The binder covers a helical surface where lysines and glutamates surround a patch of greasy side chains. That surface belongs to a primosomal protein N C-terminal domain-containing protein from a Clostridiales bacterium, and the binder is a nanobody, numbered sequentially along its chain. Every structure and verdict here comes from computation, with no affinity measured.

Target: MYETENIIRKALNYPPYMDMLQIRILSYNEEKVKKVARKLKLTFDKMKEELLEKQREILENMNIDEDIRKRRIIEDNILKLKNMRIYDEVPFRIDKIMNQYYWKIIIKCNLNTYIAKAISYVVEKMGTDKDPLISVDLNPQNI

Starting nanobody: QVQLVESGGGLVQPGRSLRLSCAASGYDLPLYPNAWYRQAPGKQRELVASISLLSFLKYADSVKGRFTISRDNGKNTVYLQMNSLKPEDTAVYYCNVEKLKYWGQGTQVTVSS

The predicted pose of the binder on its target:
Amino acid sequence: MYETENIIRKALNYPPYMDMLQIRILSYNEEKVKKVARKLKLTFDKMKEELLEKQREILENMNIDEDIRKRRIIEDNILKLKNMRIYDEVPFRIDKIMNQYYWKIIIKCNLNTYIAKAISYVVEKMGTDKDPLISVDLNPQNI
Amino acid sequence: QVQLVESGGGLVQPGRSLRLSCAASGYDLPLYPNAWYRQAPGKQRELVASISLLSFLKYADSVKGRFTISRDNGKNTVYLQMNSLKPEDTAVYYCNVEKLKYWGQGTQVTVSS
Repeated sequence: MYETENIIRKALNYPPYMDMLQIRILSYNEEKVKKVARKLKLTFDKMKEELLEKQREILENMNIDEDIRKRRIIEDNILKLKNMRIYDEVPFRIDKIMNQYYWKIIIKCNLNTYIAKAISYVVEKMGTDKDPLISVDLNPQNI
Repeated sequence: QVQLVESGGGLVQPGRSLRLSCAASGYDLPLYPNAWYRQAPGKQRELVASISLLSFLKYADSVKGRFTISRDNGKNTVYLQMNSLKPEDTAVYYCNVEKLKYWGQGTQVTVSS
């Protein structure tokens, strides 16, 4: 019964369903992984802060008579951002093969296009060197 | 170990343009807001323009519409395009990383007939 009810809530997109993003940082060099993972965590924290500040600024400067739909979108973005959780980087369980070092960052958020684009921008900006390799797994089955 | 080197200043006539550059080494400028400040003789240093991590821009009211801050994403370089220069823009221009922790030597801009 509990699992059946969760399936129905997920299918109907009922609260409190939140998306989970797993950001994986991988290299044969552990120092590189730790440095990039820390830098990426701090960058996501700054991203959240900047997005909130911008949305609040837009809302504050918005005329009362402006489009109600636009206002609701901004308020929804603010709510989603306030509930966004960005967890500290942690080592990922070493998997079966190779001398590879994995670290992960978990982001829990009720995603929309606006927030997802910002996260993608950060990942792309930070992942230009290919070592460490940075990848994103949306709603991973294996954490 | 962070170095900030401003360049592009000079003496120009009113109405002309200058492009300032700030090259940084030894640190990750894109993580923190990058900014241009200026200090005229006898005045306090003031913010001219800033560009945030997500490229949100801020300008002093006195330079809006005339100055443009930009950044090269692949390089640690920040630019200030200064158009329609006025005598009031005469100052030493400094680039900065986050809350005045790192200052360059500055570059002199003089706008005079």

Each round makes substitutions in the working design, the best nanobody so far, and is judged against it.

Q: In CDR1, Leu31 grazes target Lys39 and Thr43. In CDR2, Leu53 packs against target Thr43, Lys46 and Met47, and its backbone hydrogen-bonds to Glu50. What does p.Leu31Glu + p.Leu53Arg do?

A: The pair underperforms in silico, with no reliable pose. Charge may suit these partly greasy surroundings poorly, though neither substitution is isolated.

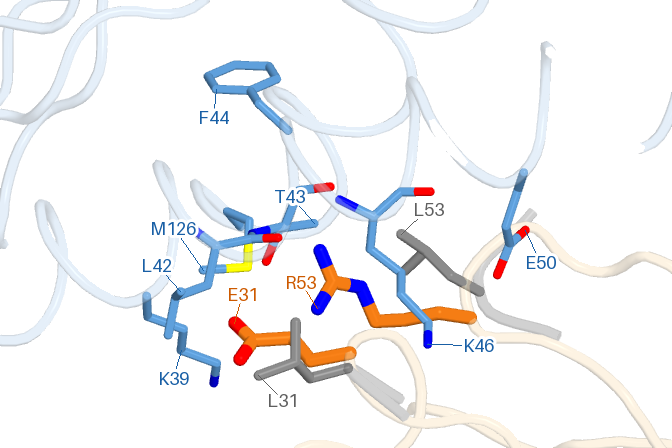
The substitutions p.Leu31Glu + p.Leu53Arg near target Lys39, Thr43 and Lys46, with old side chains gray, new ones orange and target residues blue. Here and below, any dashes link polar atoms that lie close in one sampled model; some don't hold up in repeat predictions, and the text doesn't count them.

Q: Leu31 has only those light contacts, while CDR2's Ser52 hydrogen-bonds to target Glu50. How does p.Leu31Phe + p.Ser52Gly fare?

A: It is a better predicted binder and becomes the working design. Phe31 packs against target Lys125, while Gly52 merely brushes Glu50 and binder Leu54 stops packing on it. The ring lying against lysine's hydrocarbon stem may outweigh those losses, but glycine could also contribute.

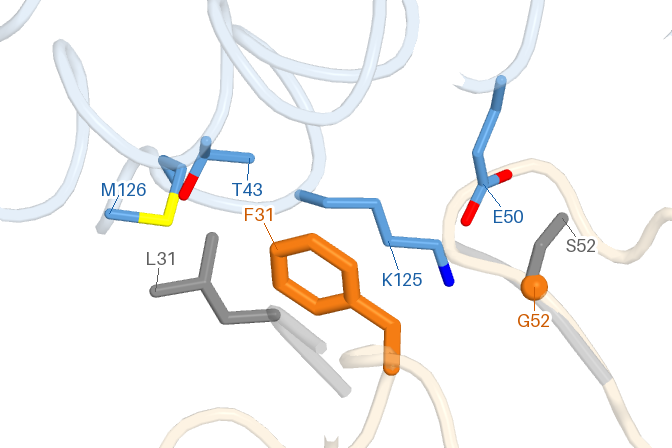
The substitutions p.Leu31Phe + p.Ser52Gly near target Glu50, Lys125 and Met126.

Q: In CDR2, Ser55 skims target Tyr121, Phe56 rests on Glu50, Leu51 and Lys54, and Lys58 forms a salt bridge with Glu53. What follows from p.Ser55Thr + p.Phe56Tyr + p.Lys58Gly?

A: The modelled interaction gets much weaker, and no dependable pose emerges. Losing the salt bridge or adding a hydroxyl to the packed ring could be responsible.

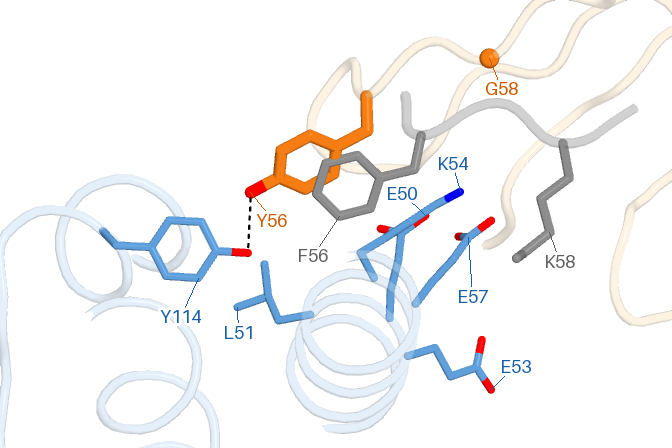
The substitutions p.Phe56Tyr + p.Lys58Gly near target Glu50, Leu51, Glu53 and Lys54.

Q: What about p.Phe56Ser alone, replacing the ring that lies on target Glu50, Leu51 and Lys54?

A: It is expected to hurt badly, leaving the pose uncertain. Serine is probably too small and polar to cover the leucine and its neighbours' stems.

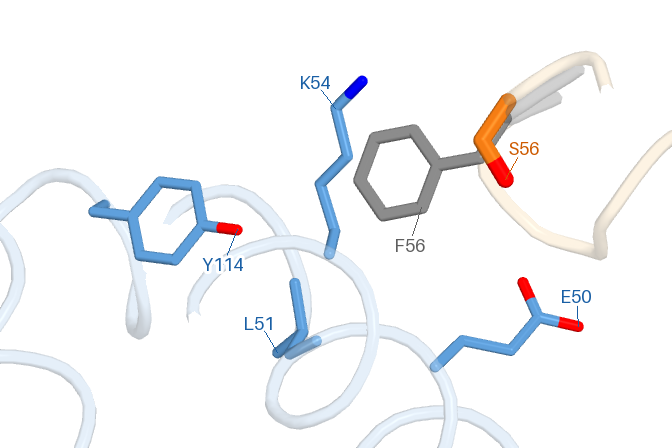
The substitution p.Phe56Ser near target Glu50, Leu51 and Lys54.

Q: Phe31 leans on target Lys125, and Tyr32 lightly touches Leu42 and Lys46. Where does p.Phe31Ile + p.Tyr32Pro lead?

A: To a far poorer predicted binder that cannot be placed with confidence. Both rings disappear, and proline may also distort CDR1.

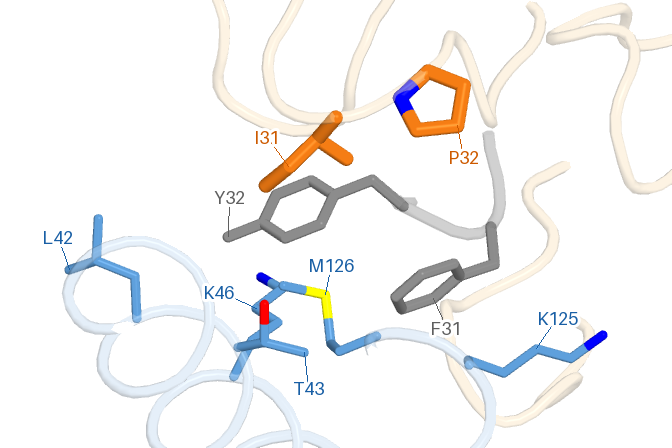
The substitutions p.Phe31Ile + p.Tyr32Pro near target Leu42, Lys46 and Lys125.

Q: Leu53 sits against target Thr43, Lys46 and Met47, with its backbone bonded to Glu50. What is the effect of p.Leu53Lys?

A: It is predicted to be very harmful, with no trustworthy pose. Although target Glu50 is nearby, a positive charge probably sits badly beside Lys46 and Met47.

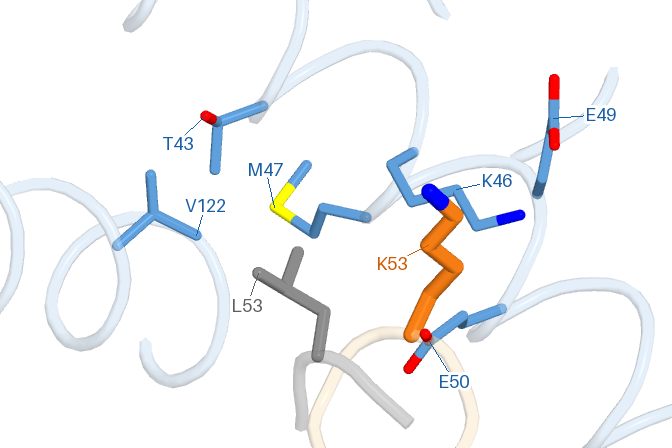
The substitution p.Leu53Lys near target Thr43, Lys46, Met47 and Glu50.

Q: Pro33 in CDR1 packs against target Lys46, and Gly52 brushes Glu50. How does p.Pro33Arg + p.Gly52Arg compare?

A: It underperforms heavily in silico and finds no convincing pose. Two long cations replacing compact residues may crowd the interface and repel target Lys46.

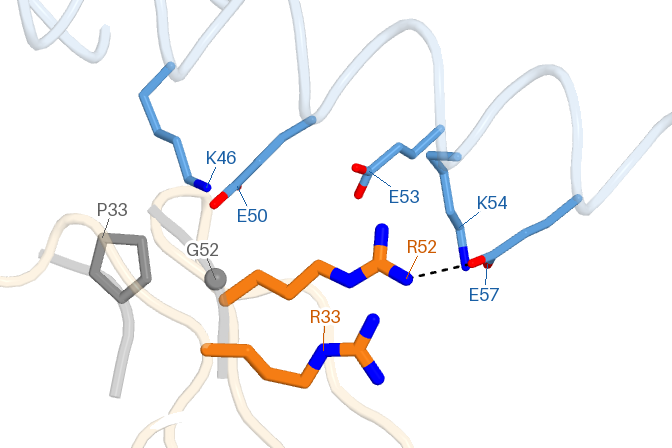
The substitutions p.Pro33Arg + p.Gly52Arg near target Lys46, Glu50 and Glu53.

Q: What happens with p.Leu53Tyr, which puts a ring where leucine meets target Thr43, Lys46 and Met47?

A: The modelled interaction gets weaker, and the pose is unresolved. Together with the lysine result, this suggests a spot suited to leucine's size as well as its greasiness.

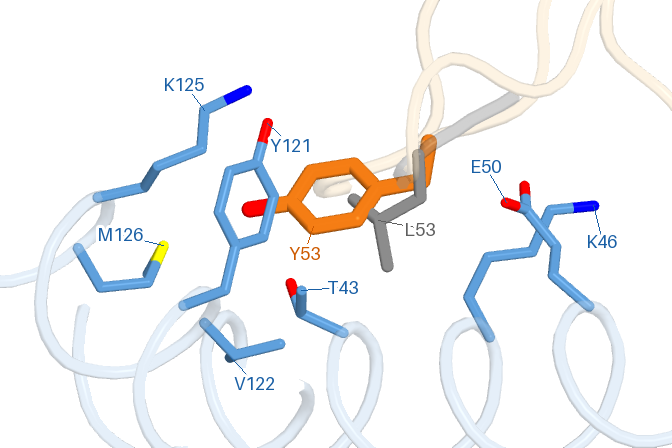
The substitution p.Leu53Tyr near target Thr43, Lys46 and Tyr121.

Q: Glu98 in CDR3 has no steady contact with the target. What comes of p.Glu98Asp?

A: It outperforms the working design in silico and takes its place. Asp98 only grazes target Lys46, but the backbones of binder Pro30 and Leu53 gain hydrogen bonds to Lys125, and Phe31 gains packing on Lys39. Binder Lys58 loses its bridge to Glu53. The shorter acid may let the nanobody settle differently.

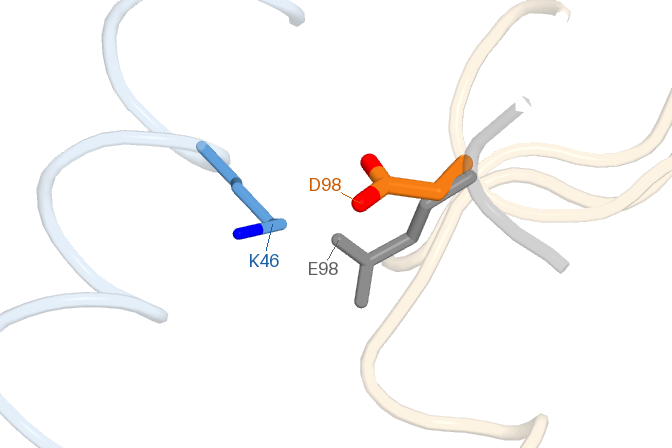
The substitution p.Glu98Asp beside target Lys46.

Q: In CDR1, Asp28 forms a salt bridge with target Lys39, the Pro30 backbone bonds to Lys125, and Tyr32 now packs on Lys46. What does p.Asp28Glu + p.Pro30Glu + p.Tyr32His bring?

A: The trio is predicted to be helpful and is carried forward. Glu28 keeps the bridge to target Lys39, Glu30 adds packing and a salt bridge to the backbone bond with Lys125, and His32 hydrogen-bonds to Lys46. Polar partners for three lysines plausibly explain the gain, though the credit cannot be divided.

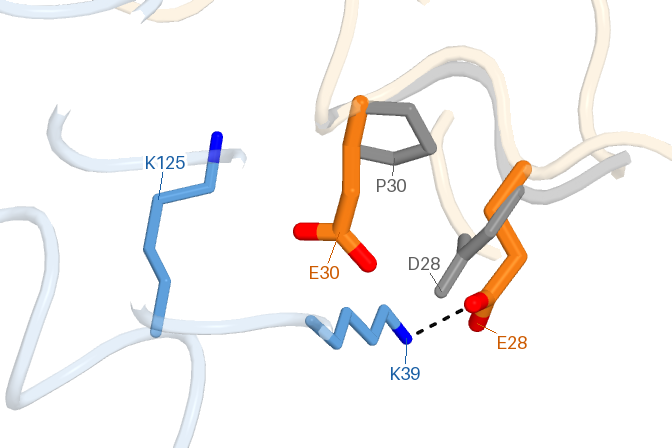
The substitutions p.Asp28Glu + p.Pro30Glu near target Lys39 and Lys125.

Q: Gly52 skims target Glu50, Leu53 packs on Lys46 with backbone bonds to Glu50 and Lys125, and Phe56 covers Glu50, Leu51 and Lys54. How does p.Gly52Asn + p.Leu53Asn + p.Phe56Lys do?

A: It is a much poorer predicted binder, lacking a credible pose. Removing two hydrophobic side chains that already proved sensitive is the likely cause.

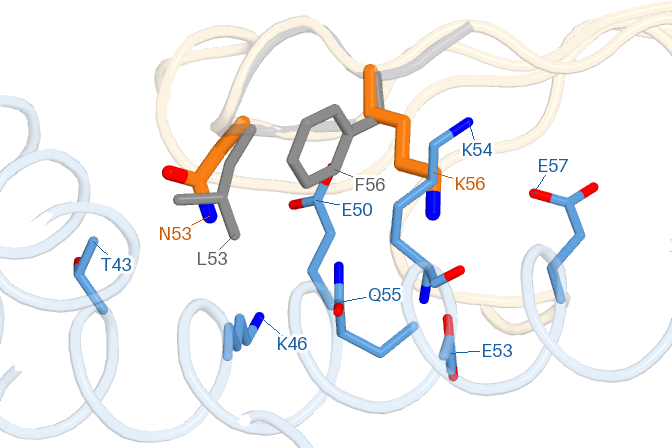
The substitutions p.Leu53Asn + p.Phe56Lys near target Lys46, Glu50 and Lys54.

Q: Leu54 in CDR2 nestles among target Met47, Glu50, Leu51 and Tyr121, its backbone bonded to Glu50. What does p.Leu54Val change?

A: The modelled interaction gets far weaker. Val54 keeps the backbone bond and the packing on target Tyr121 but loses the rest, probably because it is too short. New contacts from binder Leu53 to Thr43, Ser55 to Tyr121 and Lys58 to Glu57 do not compensate.

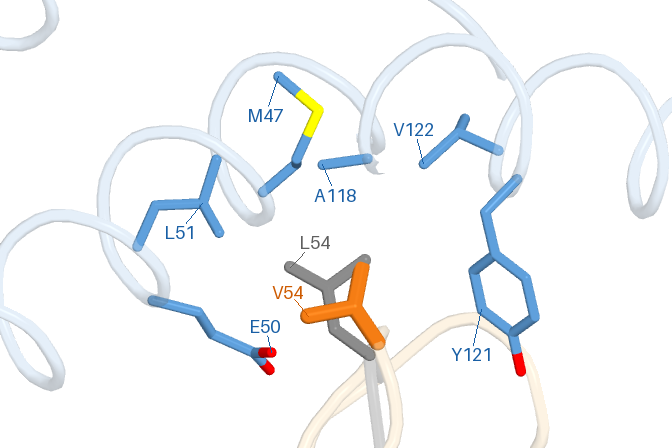
The substitution p.Leu54Val near target Met47, Leu51 and Tyr121.

Q: His32 hydrogen-bonds to target Lys46. What results from p.His32Lys?

A: This is expected to hurt greatly. Binder Lys32 packs against target Lys46 without the hydrogen bond, setting like charges together, which is probably costly. Phe31 gains contact with target Thr43, but Glu30 loses its packing on Lys125, and both backbone bonds to that lysine vanish.

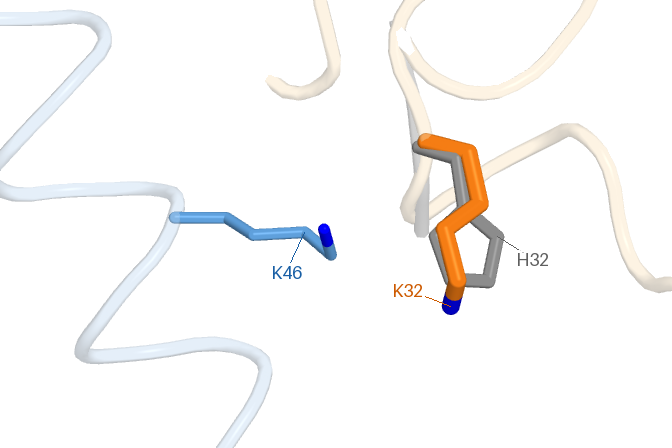
The substitution p.His32Lys beside target Lys46.

Q: Neither Pro33 nor CDR3's Leu100 steadily touches the target in the working design. What about p.Pro33Gln + p.Leu100Gly?

A: The pair is predicted to be harmless, but brings no gain and is not kept. Neither new residue makes steady contact. Both backbone bonds to target Lys125 disappear here too, so they may be dispensable.

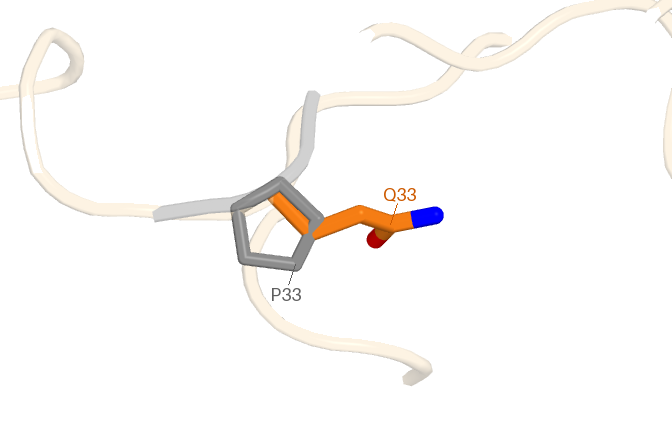
The substitution p.Pro33Gln, with no target residue close enough to draw.

Q: Ser55 grazes target Glu50 and Tyr121, while CDR3's Lys99 forms a salt bridge with Glu53. How does p.Ser55Ile + p.Lys99Arg turn out?

A: It underperforms in silico. Ile55 and Arg99 keep the same contacts, and binder Leu53 adds packing on target Thr43, so the contacts leave the decline unexplained.

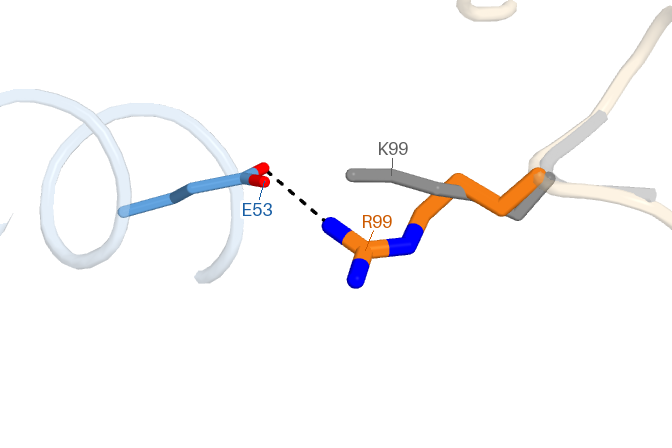
The substitution p.Lys99Arg beside target Glu53.

The best design carries p.Asp28Glu + p.Pro30Glu + p.Leu31Phe + p.Tyr32His + p.Ser52Gly + p.Glu98Asp. It is a far better predicted binder than the start, with moderate confidence in its modelled interface.

Final nanobody: QVQLVESGGGLVQPGRSLRLSCAASGYELEFHPNAWYRQAPGKQRELVASIGLLSFLKYADSVKGRFTISRDNGKNTVYLQMNSLKPEDTAVYYCNVDKLKYWGQGTQVTVSS

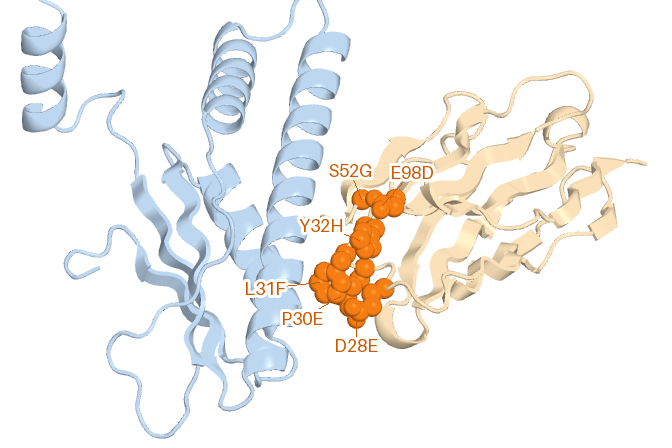
The final complex, with the target pale blue, the binder pale orange and side chains that differ from the start as orange spheres.

The predictions favor a hydrophobic centre in CDR2: Leu53 against target Lys46, Leu54 reaching Met47, Leu51 and Tyr121, and Phe56 over Leu51 and Lys54, with backbone bonds from both leucines to Glu50. In CDR1, they favor Phe31 against target Lys39, Lys125 and Met126.

Around these, the preferred design complements the target's charges. Binder Glu28 pairs with Lys39, Glu30 with Lys125, and Lys99 with Glu53, while target Lys46 receives a hydrogen bond from His32 and, in the final model, a salt bridge from Asp98. The computed results argue against shrinking binder positions 54 or 56, making 53 charged or bulky, and placing positive side chains beside target Lys46.